Student: What chemical problem does this site on the arabinose 5-phosphate isomerase KdsD, from Burkholderiales, pose for a binder?

Tutor: Its mostly helical surface mixes methionine, leucine and valine with arginines and acids. A binder has to cover the greasy side chains without stranding the charges beside them. All structures and binding effects here are computed, not measured.

Student: The target sequence is: MGRRLLTHVRDVMRRGVDVPQVAQDVSSVALMREMSAKGLGCSAVVNASGELVGIFTDGDLRRCVEAGVDLRSRTAQDVMHARPLTIKPDLLAVAAARMMEEHGITAVLVADDNQRLQGVVHIRDLMRAKVI

Our starting design, an 85-residue minibinder, is: MSDEEYRKLAEKETDEKLKEVKKHPELSTNEIKDLFYGLLFNAVREAGGNVNVADIFAKVFEERGVITKEERKKIEKAFKIIFGD

Predicted structure:
Amino acid sequence: MGRRLLTHVRDVMRRGVDVPQVAQDVSSVALMREMSAKGLGCSAVVNASGELVGIFTDGDLRRCVEAGVDLRSRTAQDVMHARPLTIKPDLLAVAAARMMEEHGITAVLVADDNQRLQGVVHIRDLMRAKVI
Amino acid sequence: MSDEEYRKLAEKETDEKLKEVKKHPELSTNEIKDLFYGLLFNAVREAGGNVNVADIFAKVFEERGVITKEERKKIEKAFKIIFGD
């Protein structure tokens, strides 16, 4: 009974086209459009091999705008934060909630042991699934 | 939605966010601005990428003291680049 009541990250995460992501060599404009289109306040950045290499957030956008970064000349790799915080799909969804609280974030990227982006969990997804 | 309707929406959402952040004096100026950038992005997304909506919201942010006039001009320039054709 208890195991059938347990929710895992993979059971609540957004997948496929619902995951905000771009290749590291796309323009910063393309990255910011992707972030806006998915509405999660962030976007993953992946390399040519499909490995997760970075993240870009609303705060990063504010910093770029205030610094007057030349958005037309920069790539996603140029503006991203490397080594993003991730969670594995097999963990319990409550672990994602705890990670969000501990780090003060509202979304966490999901990656497997090979650094392959699998999805994203937003705090609203956890609320909808009644994990929190 | 007309520009007038977007203006009223921007005023409503900005005033509501300001009331919410006033309950949290521990938030820094930059943390507050990050929240307003999120509000701005959401508004443009809900408007189908309409950059004029960004200009409307940013003007209200300035009027309410969230950002300076110089910051509003930077936002308008950046969002025209991001969403303009």

It meets the target through helices 2 and 4, and is the current lead to begin with. What does the swap I81E do?

Tutor: Binder Ile81, on helix 4, rests against target Arg72. With glutamate, predicted binding is essentially unchanged, so the lead stays. Glu81 keeps that contact and hydrogen-bonds to the backbone of target Leu71, but sits near the like charge of target Asp70. Gain and cost may cancel.

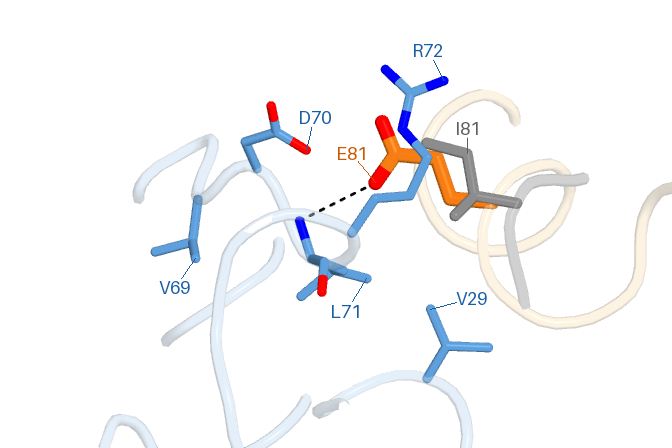
I81E near target Asp70, Leu71 and Arg72, with the old side chain gray, the new one orange and target residues blue. In every panel, a dashed line is a polar contact in that particular model; a bond that most other predictions lack is treated as absent in the text.

Student: What about D34I+F41A+F79H?

Tutor: On helix 2, Asp34 forms a salt bridge with target Arg62, and Phe41 covers target Met35, Ser36 and Leu61. Phe79, on helix 4, grazes that leucine. Computed binding goes down sharply, and no reliable complex emerges. Losing both a charge pair and nonpolar cover could explain it, though the swaps cannot be separated.

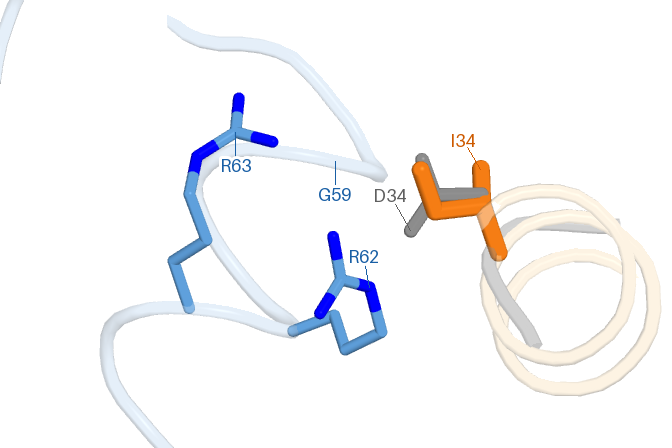
D34I, placed on the lead's pose, near target Gly59, Arg62 and Arg63.

Student: And N30Y+R45M+I82E?

Tutor: Asn30 hydrogen-bonds to target Arg62, while Arg45 lies over target Ser36, Ala37 and Gly39. Ile82 nestles against target Met32 and Leu71, with a backbone hydrogen bond to target Arg33. The combination is expected to hurt badly, leaving the binder's placement uncertain. A charge in Ile82's greasy surroundings is one plausible cause.

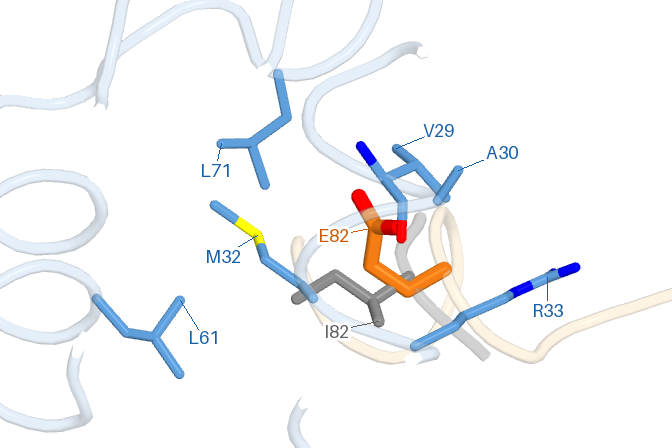
I82E, placed on the lead's pose, near target Met32, Arg33 and Leu71.

Student: How does F41K+K74R fare?

Tutor: Phe41 covers the patch around target Met35 and Leu61. Lys74, on helix 4, leans on target Glu66 and hydrogen-bonds to its backbone. Predicted binding is improved, and this becomes the current lead. Arg74 makes the same contacts as lysine. Lys41 still touches Met35 and Leu61 and adds a salt bridge to target Asp58, so its greasy stem and charged tip may both be useful.

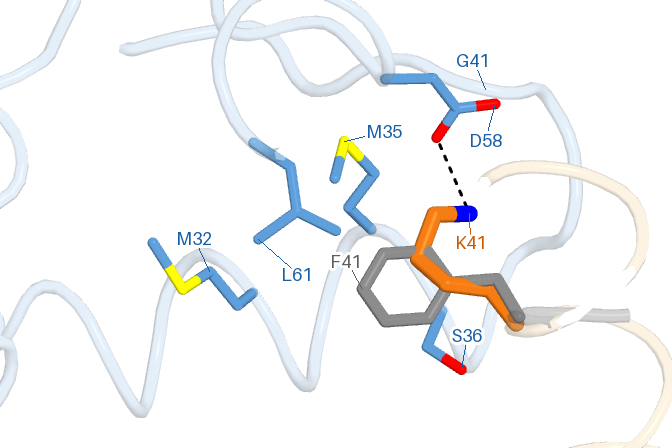
F41K near target Met35, Ser36, Asp58 and Leu61.

Student: What happens with Y37D?

Tutor: Tyr37, on helix 2, spans target Leu61, Arg62 and Val65. This single swap is predicted to weaken binding greatly, with no dependable pose. Aspartate could in principle pair with the arginine, but is probably too short and polar to replace a ring lying across nonpolar side chains.

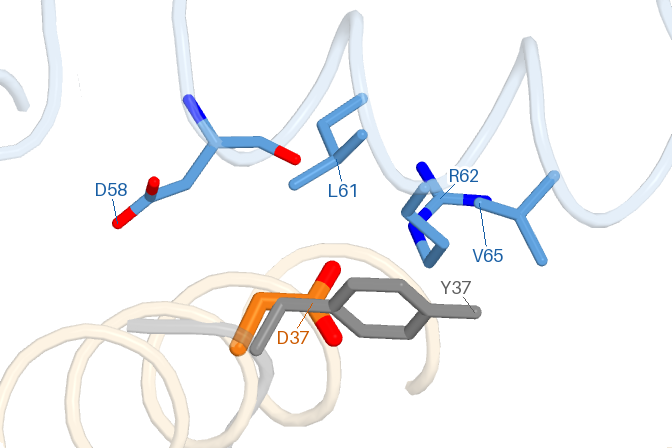
Y37D, placed on the lead's pose, near target Leu61, Arg62 and Val65.

Student: What does R74K do?

Tutor: Arg74 touches target Glu66 and bonds to its backbone. Computed binding goes up with lysine restored, giving a new lead. The contacts are the same, so they don't explain the preference. This design differs from the start only by F41K, however, which credits the earlier gain to that swap.

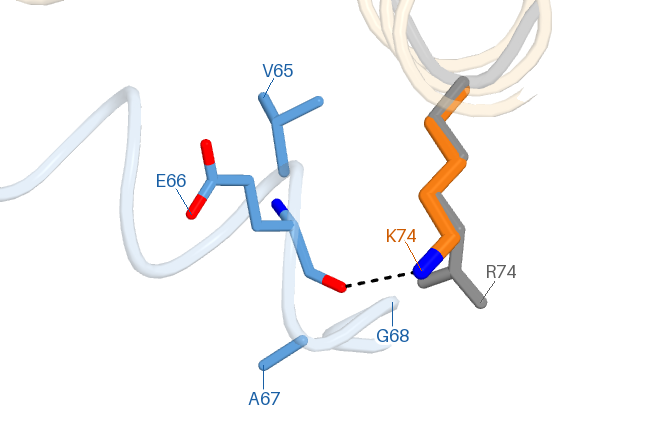
R74K near target Val65, Glu66 and Ala67.

Student: How about N30Q+E71K+I81M?

Tutor: Asn30 touches target Arg62, Glu71 on helix 4 sits near the like charge of target Glu66, and Ile81 contacts target Leu71 and Arg72. Predicted binding is greatly reduced. The binder adopts a different pose, with Gln30 against target Arg98 and neither Lys71 nor Met81 in lasting contact. Reversing a repelling charge sounds attractive, but here it yields no salt bridge.

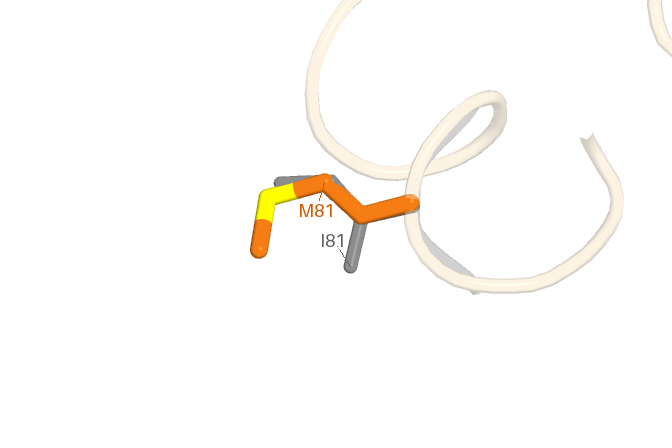
I81M, with the old binder laid onto the new pose and no target residue close enough to draw.

Student: What comes of D34L+K41L+G84P?

Tutor: Asp34 touches target Gly59 and pairs with Arg62. Lys41 pairs with target Asp58 beside Met35 and Leu61, and Gly84, in a loop, brushes target Arg33. These swaps are expected to hurt severely, and no trustworthy arrangement is found. Both salt bridges become impossible and proline restricts the backbone, so several causes are open.

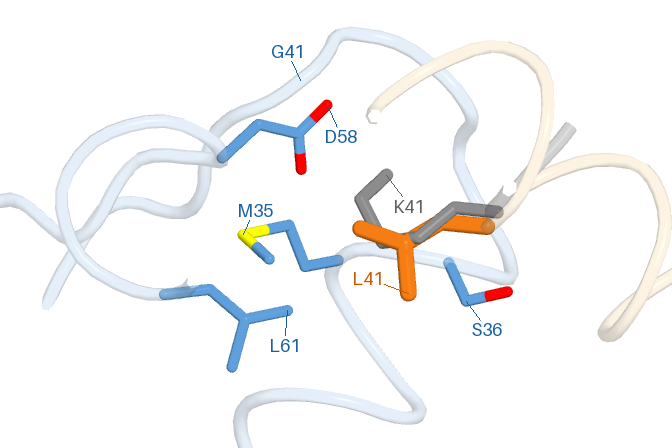
K41L near target Met35, Asp58 and Leu61.

Student: And A78S?

Tutor: Ala78, on helix 4, sits against target Val65. Computed binding falls steeply. Ser78 still touches the valine, but other contacts shift. Binder Lys41 and Asn42 gain hydrogen bonds to target Ser36, while binder Arg45 and Ile82 lose theirs and Tyr37 leaves target Leu61. The added hydroxyl may nudge this particular interface into a poorer fit.

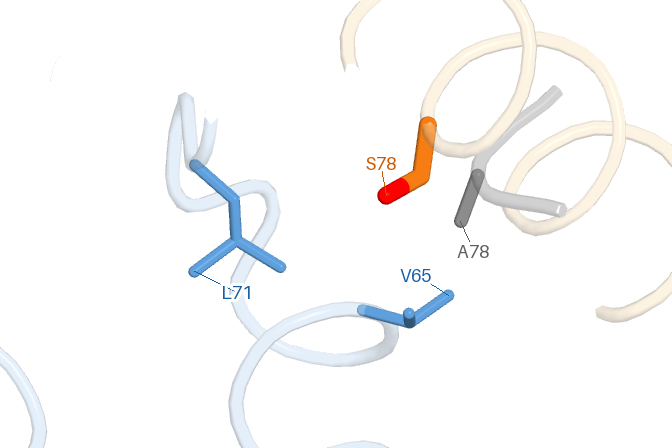
A78S near target Val65 and Leu71.

Student: What about K41L+D55Y+A78S?

Tutor: Lys41 contacts target Met35, Asp58 and Leu61, and Ala78 meets target Val65. Asp55, on helix 3, has no lasting target contact. Together the swaps are predicted to strengthen binding, and all three enter the current lead. Leu41 rests on Leu61, Ser78 stays on Val65, and Tyr55 remains out of contact. Binder Lys33 gains a salt bridge to target Glu66, and binder Phe79 settles against Leu61.

Snugger seating may outweigh the lost Asp58 bridge, but no swap can take the credit alone. Since A78S by itself is expected to hurt, its effect may depend on the accompanying swaps.

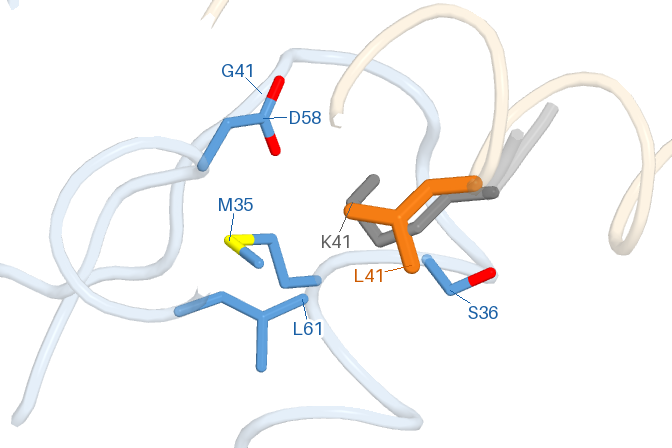
K41L beside target Met35, Ser36, Asp58 and Leu61.

Student: How does L41N+E71Q compare?

Tutor: Leu41 lies on target Leu61, and Glu71 is close to target Glu66. Predicted binding is reduced, so the lead stands. Asn41 hydrogen-bonds to target Asp58, and Gln71 to Glu66, but position 41 no longer covers Leu61. The new bonds may not repay that loss, since polar groups must give up water to form them.

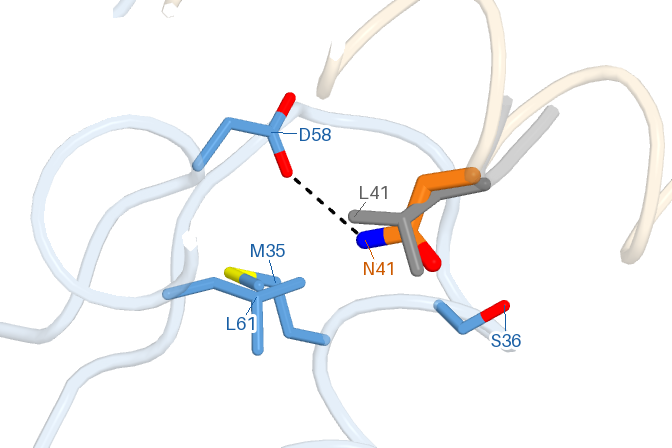
L41N near target Met35, Asp58 and Leu61.

Student: What does K33Y+I81W do?

Tutor: Lys33, on helix 2, runs along target Arg62 and pairs with Glu66, while Ile81 touches target Arg72. Computed binding drops a long way, and the pose is unresolved. Tyrosine cannot keep the salt bridge, and tryptophan may crowd its neighbors. Either could be responsible.

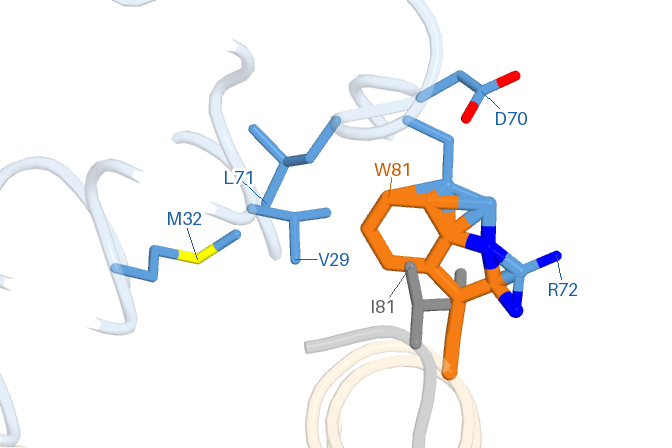
I81W near target Asp70, Leu71 and Arg72.

Student: And K33T+E71D+F79S?

Tutor: Lys33 and Glu71 both lie near target Glu66, one attracted and one repelled, and Phe79 contacts target Leu61. This set is predicted to weaken binding greatly, giving no credible complex. It removes the favorable charge, keeps the unfavorable one and strips away a nonpolar ring, any of which might contribute.

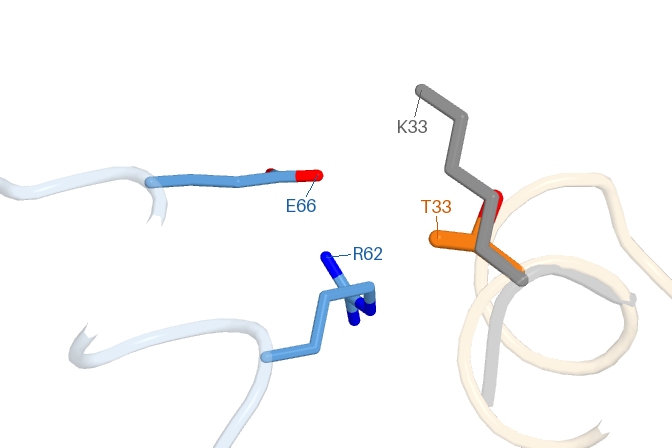
K33T, placed on the lead's pose, near target Arg62 and Glu66.

Student: What happens with L41Y+S78W+G84W?

Tutor: Leu41 meets target Leu61, Ser78 meets target Val65, and Gly84 skims target Arg33. Predicted binding is much reduced, with no well-defined placement. All three side chains grow. I suspect tryptophan at 78, where small residues already reach the target, but that is untested alone.

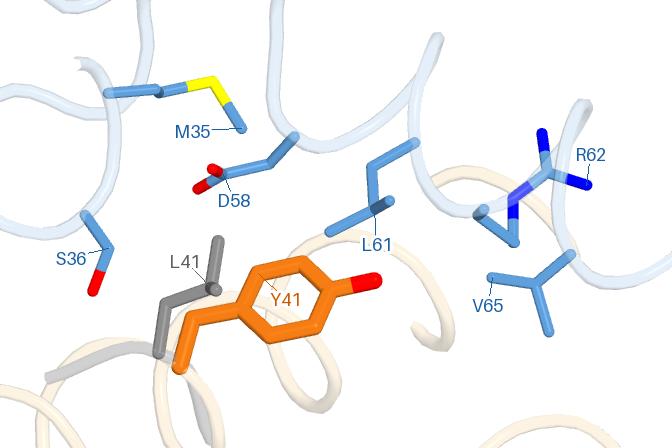
L41Y, placed on the lead's pose, near target Met35, Asp58 and Leu61.

Student: How about I75H+F79L?

Tutor: On helix 4, Ile75 only just reaches target Val65, while Phe79 rests on target Leu61. The pair is expected to hurt substantially. His75 presses against target Arg62 and Val65, and Leu79 loses steady contact. Binder Asp34 gains a salt bridge to target Arg63, but binder Lys33 loses its bridge to Glu66. Histidine may intrude just where the shorter leucine withdraws support.

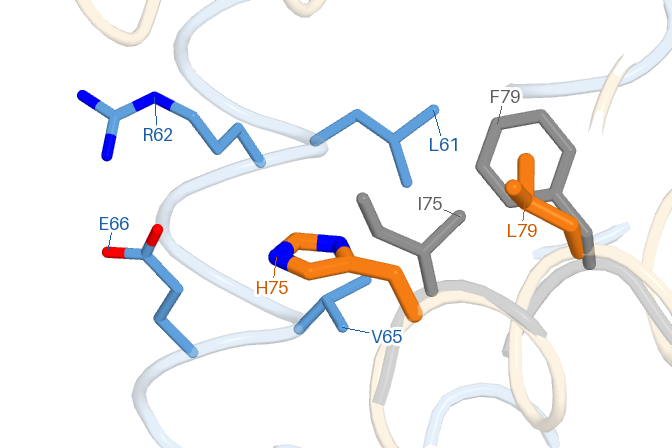
I75H+F79L near target Leu61, Arg62, Val65 and Glu66.

Student: What does K74W do?

Tutor: Lys74 lies against target Glu66 and hydrogen-bonds to its backbone. Computed binding goes down. Trp74 keeps touching Glu66 but loses the hydrogen bond, and binder Lys33 loses its salt bridge there too. A flexible, positive side chain probably suits this acidic spot better than a bulky ring.

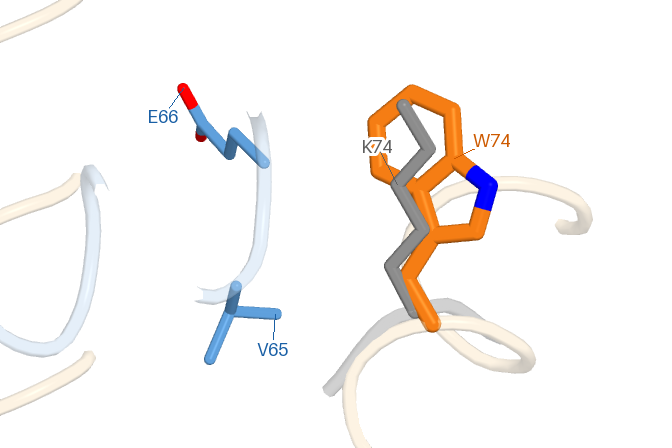
K74W near target Val65 and Glu66.

Student: Which design comes out best overall?

Tutor: The one carrying F41L+D55Y+A78S relative to the start. Its predicted binding is greatly improved, and its interface is modelled with confidence.

Its sequence is: MSDEEYRKLAEKETDEKLKEVKKHPELSTNEIKDLFYGLLLNAVREAGGNVNVAYIFAKVFEERGVITKEERKKIEKSFKIIFGD

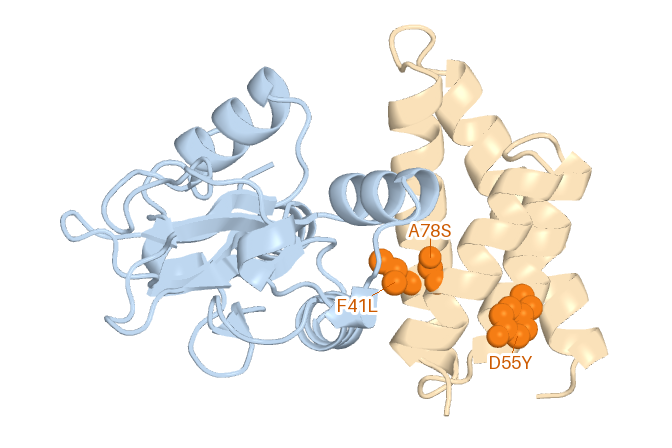
The final complex, with the target pale blue, the binder pale orange and side chains that differ from the start as orange spheres.

Student: So what does this target want from a binder?

Tutor: The predictions favor nonpolar cover over target Leu61 and Val65, from binder Tyr37, Leu41 and Phe79, with Ile82 against target Met32 and Leu71. Tyr37 has the clearest evidence from a single swap. Position 41 seems to need enough hydrocarbon to reach Leu61, whether from leucine or from a lysine that also pairs with target Asp58. Position 78 appears best kept small, with serine favored only alongside Leu41 and Tyr55.

Around that patch, they favor binder Asn30 and Asp34 engaging target Arg62, and binder Lys33 and Lys74 engaging target Glu66, although only Lys74 is tested alone. Position 81 accepts isoleucine or glutamate.

They argue against short polar residues at 37, 41 or 79, a charge at 82, greasy replacements for Asp34, and bulky rings at 74 or 78. Most of these warnings come from combined swaps and remain tentative. New hydrogen bonds are not expected to guarantee a gain, especially when they cost nonpolar cover.